User: The surface for the binder to cover is a patch of strands and loops in the C-terminal part of the protein with UniProt accession P30636. The binder is a nanobody.

Target: MSKKLKPFEILEDSCASVCIWLNGEPTAISNRAENLWNKAKYRVATDGAVNEILKRKSFVEWPHIICGDFDSINKQIDTKNAKVVHLPDQDYTDLSKSVQWCLEQKTLTSWEFENIVVLGGLNGRFDHTMSTLSSLIRFVDSQTPVIVLDSRNLVLAVPTGDSNLDVNLEMTTKMCGIIPIVQKETIVSSIGLKYEMENLALEFGKLISTSNEVTTSQVFLKSSSSLIFSIELENWVYKLDSL

Starting nanobody: EVQLVESGGGLVQPGRSLTLSCAASGFTFSSYYMGWYRQAPGKQRELVAAIYSGGKLYADSVKGRFTISRDNAKNSIYLQMNSLRPEDTALYYCARYSRGEWYSSGFDYWGQGTQVTVSS

In silico complex, binder last:
């Protein structure tokens, strides 16, 4: 059964999303990210992000939820009307705990949303970037897609089997990568890329697909294991000027 | 000594076919990714097709028209080029690489190339 992936829906005005703001790395947050945060149906900040949100209080809405471990809550930050949620489990990353909590809200509190968008997690300490990718793979089979975004990148996991990926060609430079991060040989076939794969064996440390390019708005991927797909976002002034 | 010797180029009319061959020697052929690159006058060298034991890769400009294959017993790779167009005119290189990085990397070795000219 082919899975339909529509990661660019998070950039459309009508999409209901949860937005998770992970780390407060200043250079990772763009105007696009601020707009996504402000329009999000539910805004969830981890404790590491609160100071950065405070610095931007004239440009970004306050979180609905502030979550994290006990030490972050004791930083004497005015939480205002945000609900504080303790996520103390030390066996999981902040991203994994935040995503899991949000998914539980669909059942426990009847939250309704179509996507989880993650801001941060691709910059700063590199081991945290690797942890973000691990969390994407962990949730690859979720009914609710998880998409990570920064100023230049849109990143998601692609599941085993057949996937159709909708790409908004106007919002991307089209440069993309197909990264076999799972620790085994991954056989990939594709349609809609500049360098098409035909039962090509990818494996981290042997062969990966970087500097590829989407050529169509519908990209087909067949994969024997989960993958990370990354695509570079268009940040061209032309689109901003024409508004 | 690593050697890659291309053959099979020539002058052909549009719509016709050619098969390029590359004979390799001086290394354990089956252990390496192999590919075909081409360079038209005044342009950068570009990847056309690549092959490893697990699969093949093609540039979108040639997908459906070109087929790469390899014969490990003969230490050779081939490029079957069908429905040739004037835009396929280029010097075609056989290349070896064993790295896991795709096609923006430089090659370890390549041959002198074989010229393919498509014109009426």
């Amino acid at each position: 059964m082919s899975k339909k992936l529509k990661p660019f829906e998070i950039l459309e005005d009508s999409c209901a999303s949860v937005c998770i703001w992970l780390n407060g790395e200043p250079t990772a947050i763009s105007n696009r990210a601020e707009n996504l945060w402000n329009k999000a149906k539910y805004r969830v900040a981890t404790d590491g992000a609160v100071n950065e949100i405070l610095k931007r209080k004239s440009f970004v809405e306050w979180p609905h939820i502030i979550c994290g471990d006990f030490d972050s809550i004791n930083k004497q930050i005015d939480t205002k009307n945000a609900k504080v949620v303790h996520l103390p489990d030390q066996d999981y990353t902040d991203l994994s705990k935040s995503v899991q909590w949000c998914l539980e809200q669909k059942t426990l509190t009847s939250w309704e949303f179509e996507n989880i968008v993650v801001l941060g997690g691709l910059n700063g300490r590199f081991d945290h970037t690797m942890s973000t990718l691990s969390s994407l793979i962990r949730f690859v089979d979720s009914q609710t897609p998880v998409i990570v975004l920064d100023s230049r990148n849109l990143v998601l996991a692609v599941p085993t089997g057949d996937s159709n990926l909708d790409v908004n060609l106007e919002m991307t430079t089209k440069m993309c990568g197909i990264i076999p991060i799972v620790q085994k040989e991954t056989i990939v076939s594709s349609i809609g890329l500049k360098y098409e794969m035909e039962n090509l064996a990818l494996e981290f440390g042997k062969l990966i697909s970087t500097s590829n390019e989407v050529t169509t708005s519908q990209v087909f991927l067949k994969s024997s294991s989960s993958l990370i797909f990354s695509i570079e976002l268009e940040n061209w002034v032309y689109k901003l000027d024409s508004l | 000594e690593v050697q890659l010797v291309e053959s099979g180029g020539g002058l052909v009319q549009p719509g016709r076919s050619l098969t390029l061959s590359c004979a390799a020697s001086g290394f354990t052929f089956s252990s390496y990714y192999m590919g075909w690159y081409r360079q038209a006058p005044g342009k950068q060298r570009e990847l056309v097709a690549a092959i490893y034991s697990g699969g093949k890769l093609y540039a979108d400009s040639v997908k459906g028209r070109f087929t790469i294959s390899r014969d490990n017993a003969k230490n050779s790779i081939y490029l079957q080029m069908n429905s040739l167009r004037p835009e396929d005119t280029a010097l075609y290189y056989c290349a070896r690489y064993s790295r896991g990085e795709w096609y923006s990397s430089g090659f370890d070795y390549w041959g002198q190339g074989t010229q393919v000219t498509v014109s009426s």

How does it sit there?

Advisor: At the start, the prediction cannot place it reliably. All structures and effects on binding here are computed, not measured. Numbering runs sequentially along each chain, with no antibody scheme, so any residue above 120 is the target's. Each trial makes replacements in the running best nanobody.

User: How does p.Arg96Thr + p.Ser98Phe + p.Phe107Tyr look for binding?

Advisor: Very promising: predicted binding improves greatly, and this becomes the running best. The binder's CDR3 loses a positive charge and gains an aromatic ring and a hydroxyl. A credible pose emerges, yet none of the new residues consistently touches the target. They may act by shaping the loop, and none can be credited alone.

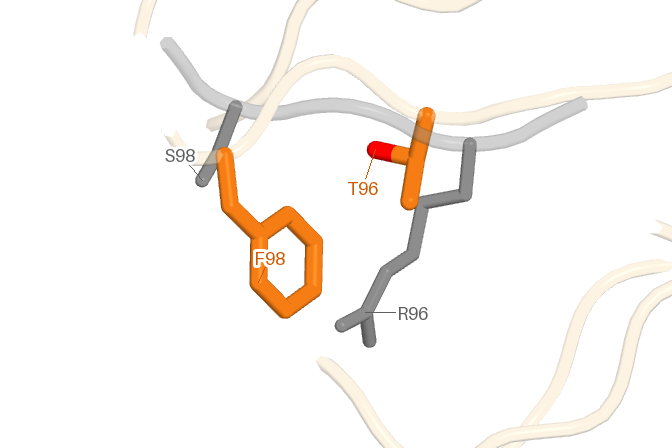
The replacements p.Ser98Phe and p.Arg96Thr, with old side chains gray and new ones orange; target residues, blue in close-ups, are too distant to appear. In every panel, a dashed line is a polar contact in that particular model; a bond that most other predictions lack is treated as absent in the text.

User: Would the p.Gly54Lys + p.Lys63Arg + p.Ser104Asp variant bind more weakly than the running best, or more strongly?

Advisor: More weakly, by prediction, so it is dropped. The binder's framework Lys63 forms a salt bridge with target Glu196; arginine keeps it and adds another with Glu198. Binder position 54 still grazes Glu198, and 104 has no lasting contact. Binder Tyr103 loses contacts with target Ser211 and Asn212, which may outweigh CDR3's gains elsewhere.

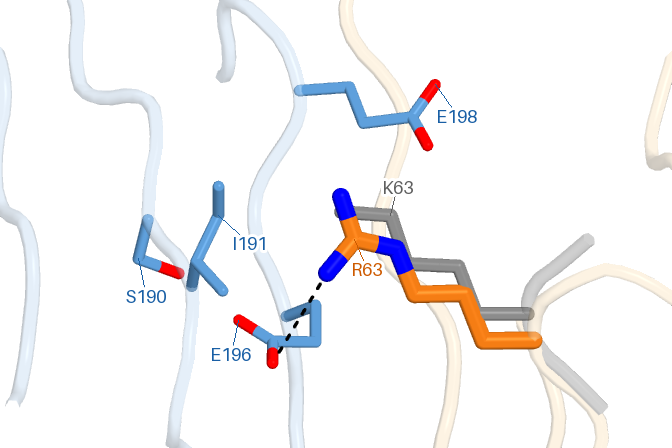
The replacement p.Lys63Arg beside target Ser190, Ile191, Glu196 and Glu198.

User: Sort p.Leu57Asn into one of three bins: stronger binder, weaker binder, or no change.

Advisor: A much weaker binder, as modelled, so leucine stays. In CDR2, Leu57 rests against target Tyr195 and Leu200, and with asparagine the nanobody no longer finds a reliable pose. Asparagine is similar in size but polar, which suggests that this hydrophobic contact anchors the interface.

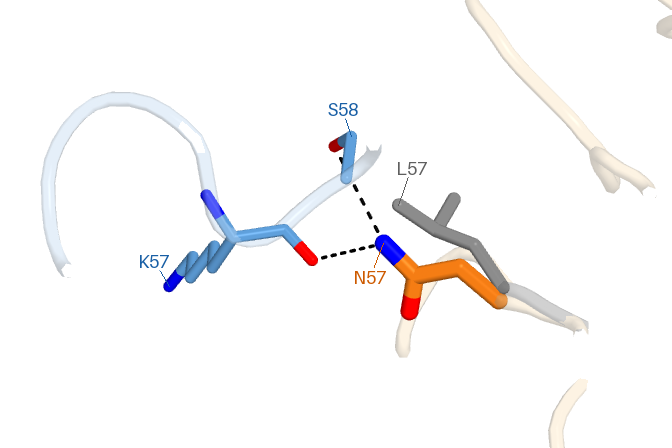
The replacement p.Leu57Asn, with the old binder laid onto the new pose, near target Lys57 and Ser58.

User: How does p.Lys63Arg + p.Glu101Val look?

Advisor: Unremarkable, with predicted binding about unchanged; neither is kept. The salt bridge from binder position 63 moves from target Glu196 to Glu198. In CDR3, Glu101 only brushes target Leu207, and valine extends that light touch to Ile208 and Thr210. Binder Trp102 gains contacts while Asp60 and Tyr103 lose some, perhaps an even trade.

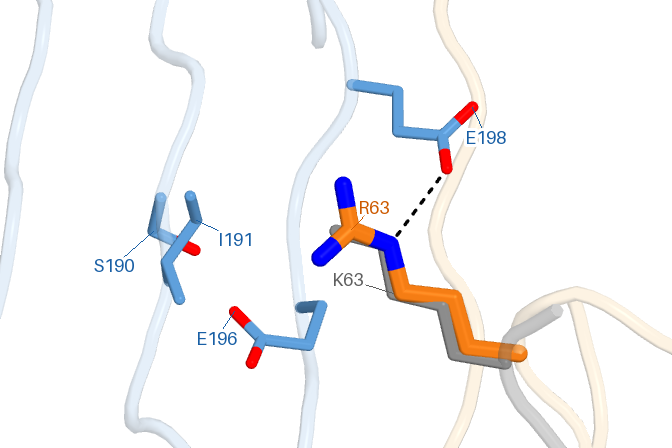
The replacement p.Lys63Arg with target Ser190, Ile191, Glu196 and Glu198.

User: Would p.Gly54Lys + p.Lys63Arg + p.Tyr103Val make binding weaker or stronger?

Advisor: Probably neither; the predictions are roughly equal, and the running best stands. Binder Lys54 now forms a salt bridge with target Glu185 and a backbone hydrogen bond with Ala201, while Arg63 holds Glu196. Binder Tyr103 lies against target Tyr195 and Thr210 through Asn212, whereas the smaller valine meets Leu200, Leu207 and Ser209. Losses elsewhere, including binder Leu57's contact with Leu200, may cancel the gains.

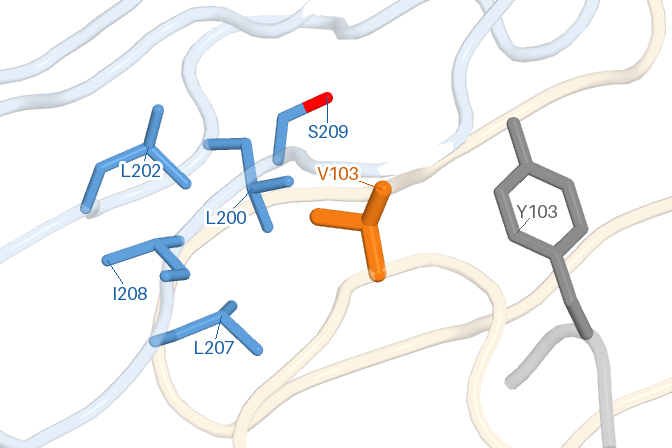
The replacement p.Tyr103Val, with the old binder laid onto the new pose, among target Leu200, Leu202, Leu207, Ile208 and Ser209.

User: Which bin takes p.Ser53Glu: stronger, weaker, or no change?

Advisor: Stronger binder, by prediction, and the new running best. Ser53 in CDR2 has no stable contact, and glutamate puts a negative charge near target Glu185, which would ordinarily be unfavorable. Binder Tyr103 also loses contacts with target Ser211 and Asn212. The contacts do not explain this gain.

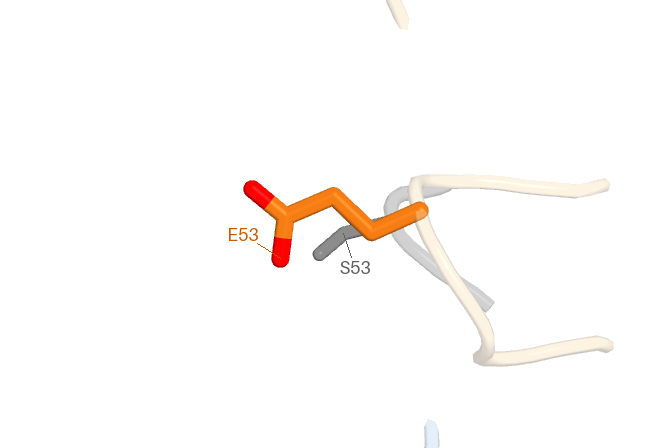
The replacement p.Ser53Glu, with no target residue near enough to draw.

User: How does p.Gly54Lys + p.Ala59Val + p.Lys63Arg look for binding?

Advisor: Unremarkable: computed binding stays about level, so the set is left behind. Binder Ala59 touches target Tyr195, and valine reaches Lys194 too. Arg63 keeps the salt bridges to target Glu196 and Glu198 and adds a hydrogen bond to the Ser190 backbone, while binder position 54 stays unengaged. A combined result like this cannot show whether each replacement is neutral.

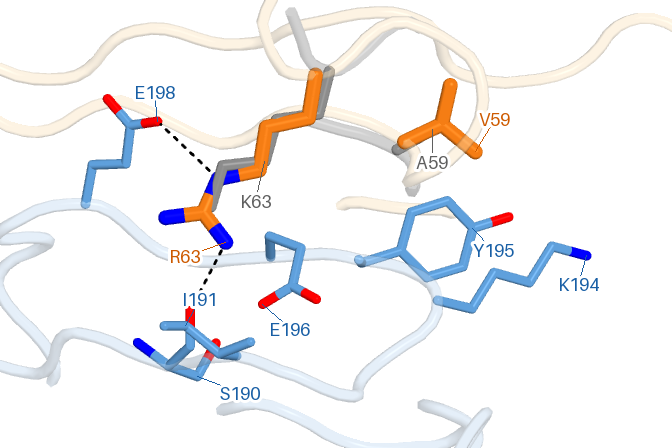
The replacements p.Lys63Arg and p.Ala59Val near target Ser190, Lys194, Tyr195, Glu196 and Glu198.

User: Would the p.Glu101Thr variant be weaker than the running best, or stronger?

Advisor: Probably neither; it is modelled as roughly equal and is not adopted. Binder Glu101 skims target Ile208, whereas threonine, with its methyl group, settles against it. Binder Trp102 also gains contact with target Tyr195 and Ser209. Extra packing along this edge appears to count for little.

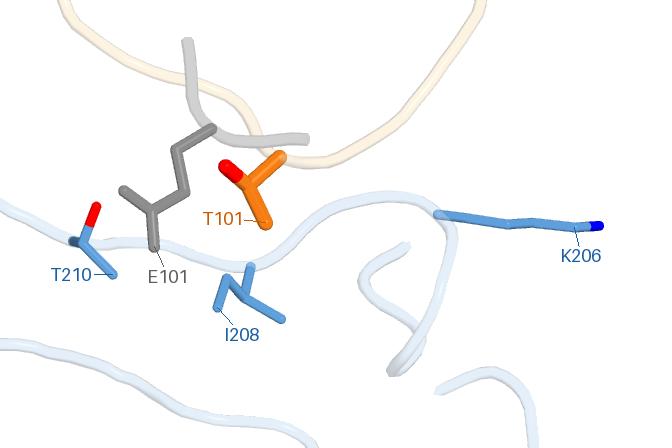
The replacement p.Glu101Thr beside target Lys206, Ile208 and Thr210.

User: Sort p.Ala59Val alone: stronger binder, weaker binder, or no change.

Advisor: Stronger binder in the prediction, and it is carried forward. At this CDR2 position, alanine reaches only target Tyr195, while valine spans Tyr195 and Lys194. Its added methyl groups plausibly fill space beside the aromatic ring and the lysine's hydrocarbon stem. The accompanying replacements may mask that benefit in the earlier combination.

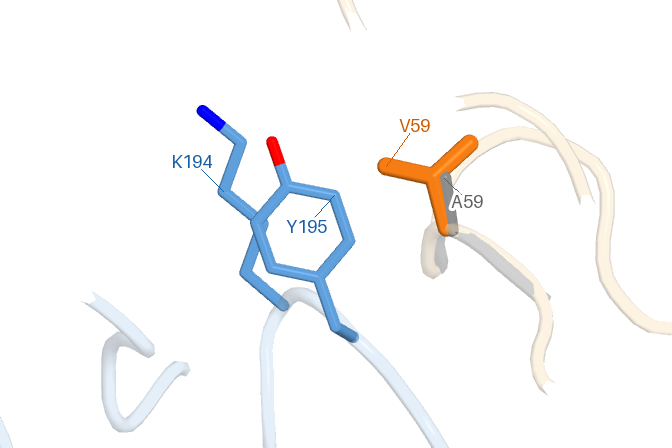
The replacement p.Ala59Val beside target Lys194 and Tyr195.

User: How does p.Val59Ala + p.Ser61Glu look?

Advisor: Poor; predicted binding deteriorates, and the pair is discarded. Returning binder position 59 to alanine gives up target Lys194, while framework position 61 has no persistent contact in either form. Losing valine is the likelier cause, given its effect alone, though the glutamate may contribute.

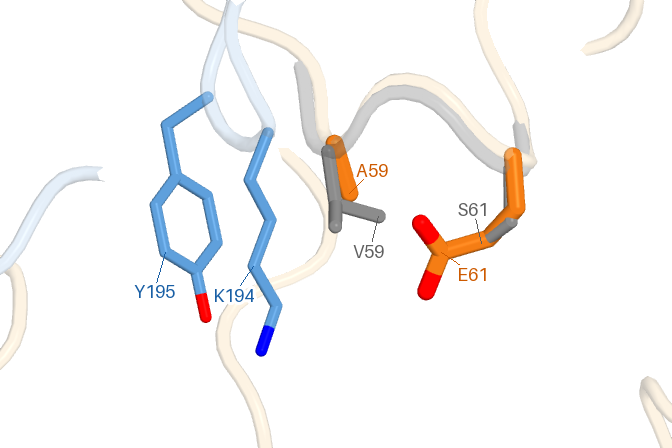
The replacements p.Val59Ala and p.Ser61Glu with target Lys194 and Tyr195.

User: Would p.Lys63Arg + p.Phe98Thr weaken binding or strengthen it?

Advisor: Weaken it, most likely, though this prediction is uncertain. The running best stays. Arg63 retains target Glu196 and adds bonds to Glu198 and the Ser190 backbone. Neither residue at binder position 98 holds the target, but binder Tyr33 loses its packing with Leu207, and Tyr52 with Ala201. The phenylalanine may support the binding loops indirectly.

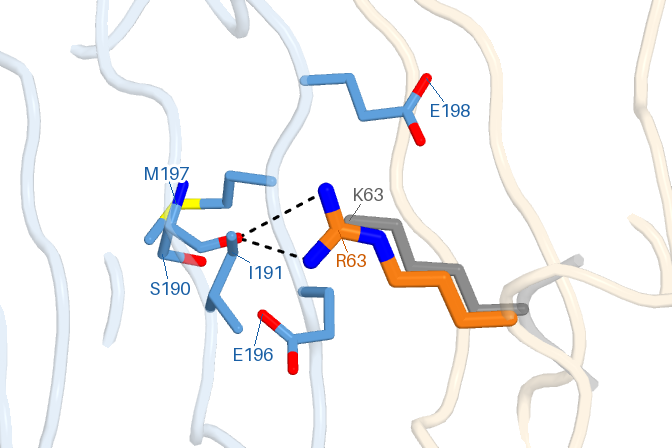
The replacement p.Lys63Arg among target Ser190, Ile191, Glu196, Met197 and Glu198.

User: Which bin fits p.Lys63Arg by itself?

Advisor: No change, as computed, so lysine remains. Arginine still lies against target Glu196 but forms its salt bridge with Glu198. Binder Tyr33 and Tyr97 gain packing, while Leu47 parts from target Tyr195. Exchanging one positive side chain for another seems to offer nothing extra beside these glutamates.

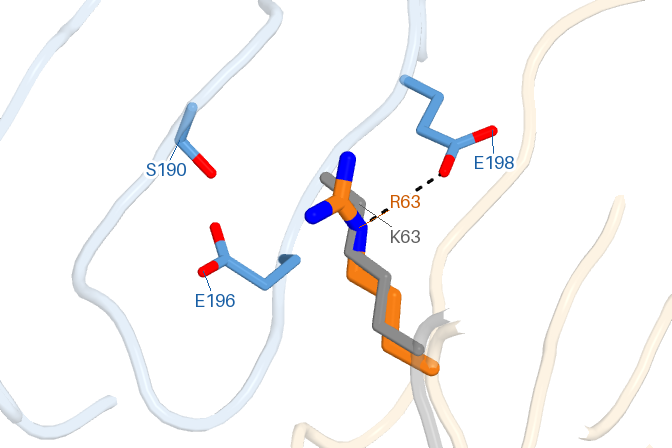
The replacement p.Lys63Arg beside target Ser190, Glu196 and Glu198.

User: How does p.Gly54Lys + p.Arg99Leu + p.Glu101Ser look for binding?

Advisor: Promising: predicted binding improves, and all three enter the running best. Binder position 54 exchanges a faint touch on target Asn199 for one on Glu198. In CDR3, position 99 has no regular partner before or after, and 101 loses its slight contact with target Ile208. These contacts leave the gain unexplained. Removing charged residues might alter the loop's shape, but no replacement is isolated.

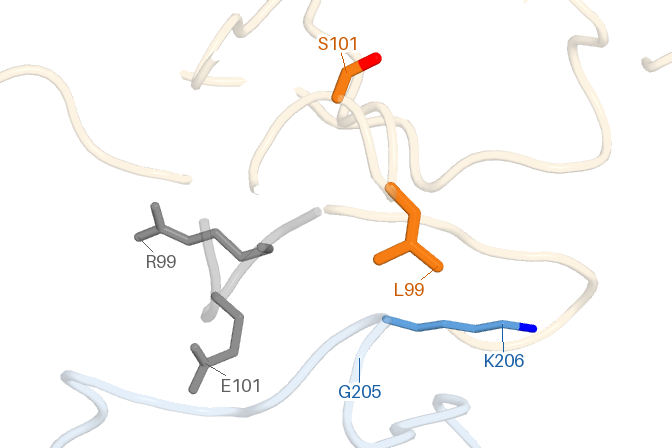
The replacements p.Glu101Ser and p.Arg99Leu, with the old binder laid onto the new pose, near target Gly205 and Lys206.

User: On this running best, would p.Lys63Arg bind more weakly or more strongly?

Advisor: More weakly, the prediction says, and it is not kept. Arginine pairs with both target Glu196 and Glu198, where lysine pairs with Glu196 alone. However, binder Tyr33 loses its hydrogen bond to the Ala201 backbone, and Leu47 leaves target Tyr195. The bulkier group may unsettle the fit in this background, despite the added salt bridge.

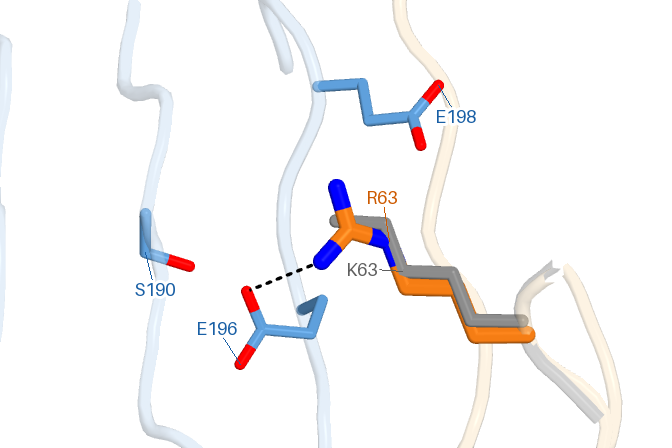
The replacement p.Lys63Arg with target Ser190, Glu196 and Glu198.

User: Sort p.Met34Tyr + p.Phe98Thr: stronger, weaker, or no change.

Advisor: Weaker binder, as modelled, so both are set aside. Neither position, in CDR1 and CDR3 respectively, steadily meets the target before or after. Yet the pose shifts: binder Lys63 leaves target Glu196 for contact with Glu198, and Tyr33 loses its bond to Ala201. Position 34 usually faces a nanobody's core, so disturbed internal packing is plausible. Both trials with Thr98 lean unfavorable, though neither isolates it.

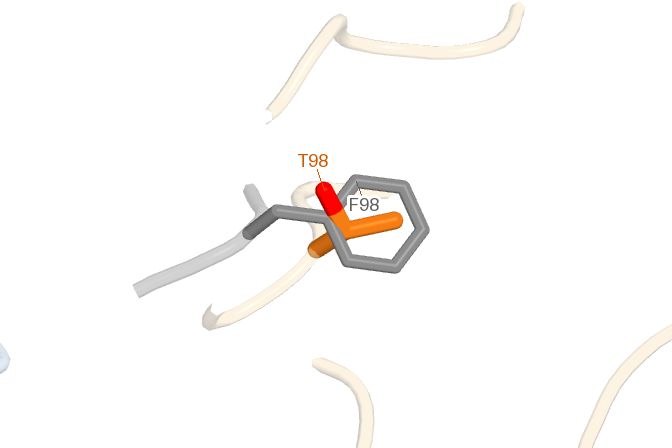
The replacement p.Phe98Thr, with no target residue close enough to show.

User: How does p.Leu57Val look?

Advisor: Poor; computed binding deteriorates, and leucine is retained. Valine still touches target Tyr195 and Leu200, but binder Tyr33 loses its bond to Ala201 and Lys63 its salt bridge with Glu196, despite new CDR3 contacts. The shorter side chain may force the nanobody to resettle. The penalty is milder than with asparagine, suggesting that both hydrophobicity and reach matter.

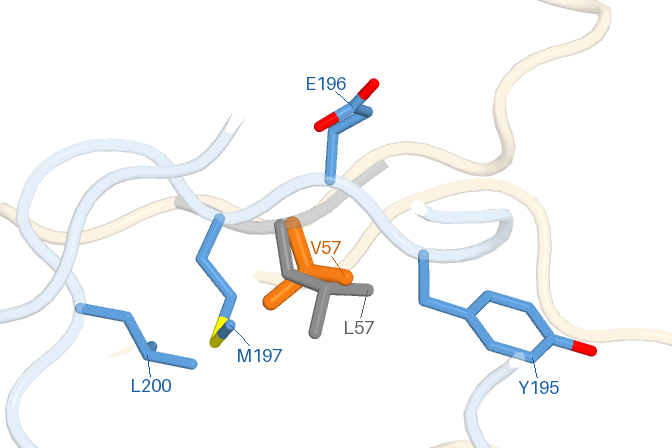
The replacement p.Leu57Val among target Tyr195, Glu196, Met197 and Leu200.

User: Would the p.Tyr103Val variant be weaker or stronger?

Advisor: Probably neither; expected binding is roughly equal, and tyrosine stays. In this running best, binder Tyr103 has no sustained target contact, and valine makes none either. Binder Leu99 picks up target Leu207 and Ser209, and Ser101 meets Ile208, so CDR3 again gains contacts without evident benefit.

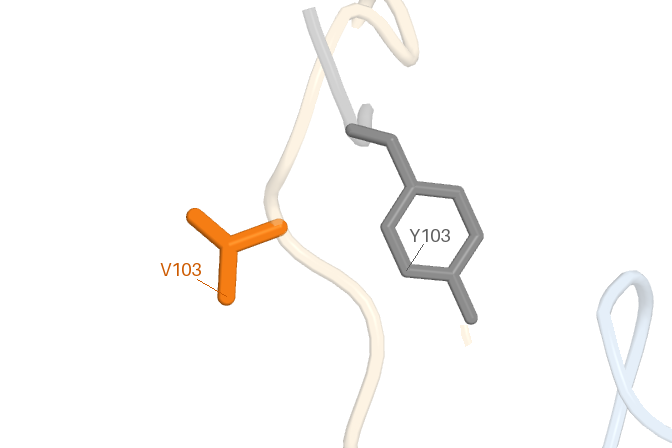
The replacement p.Tyr103Val, with the old binder laid onto the new pose and no target residue within drawing range.

User: Which design is best overall?

Advisor: The one carrying p.Ser53Glu + p.Gly54Lys + p.Ala59Val + p.Arg96Thr + p.Ser98Phe + p.Arg99Leu + p.Glu101Ser + p.Phe107Tyr. It is predicted to bind far better than the start, with moderate confidence in its interface.

Final nanobody: EVQLVESGGGLVQPGRSLTLSCAASGFTFSSYYMGWYRQAPGKQRELVAAIYEKGKLYVDSVKGRFTISRDNAKNSIYLQMNSLRPEDTALYYCATYFLGSWYSSGYDYWGQGTQVTVSS

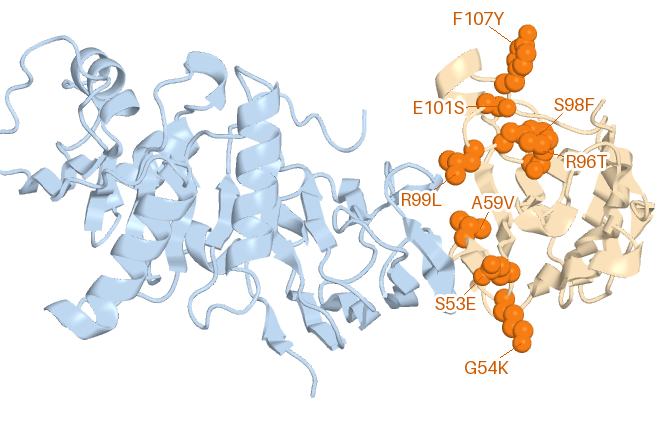
The whole final complex, with the target pale blue, the binder pale orange and side chains that differ from the start as orange spheres.

User: What does this target want from a binder?

Advisor: The predictions favor an interface carried by CDR2 and the nearby framework. Binder Lys56, Tyr58 and Asp60 pair backbone to backbone with target Glu198, Glu196 and Lys194. Beside them, nonpolar side chains gather around target Tyr195: Leu47, a full-length leucine at 57, and valine in preference to alanine at 59. Aromatic Tyr33 and Tyr52 cover target Leu200, Ala201 and Leu207, and Lys63 supplies a positive partner for Glu196.

They also favor keeping Glu53 and two sets of binder residues, Thr96 with Phe98 and Tyr107, and Lys54 with Leu99 and Ser101, although direct contacts explain none of these gains.

They argue against a polar or shorter residue at 57, against Tyr34 combined with Thr98, and against arginine at 63, which alone is neutral or harmful. Extra CDR3 contacts or salt bridges are not reliably rewarded, especially when existing contacts with target Tyr195, Glu196 or Ala201 are lost in exchange.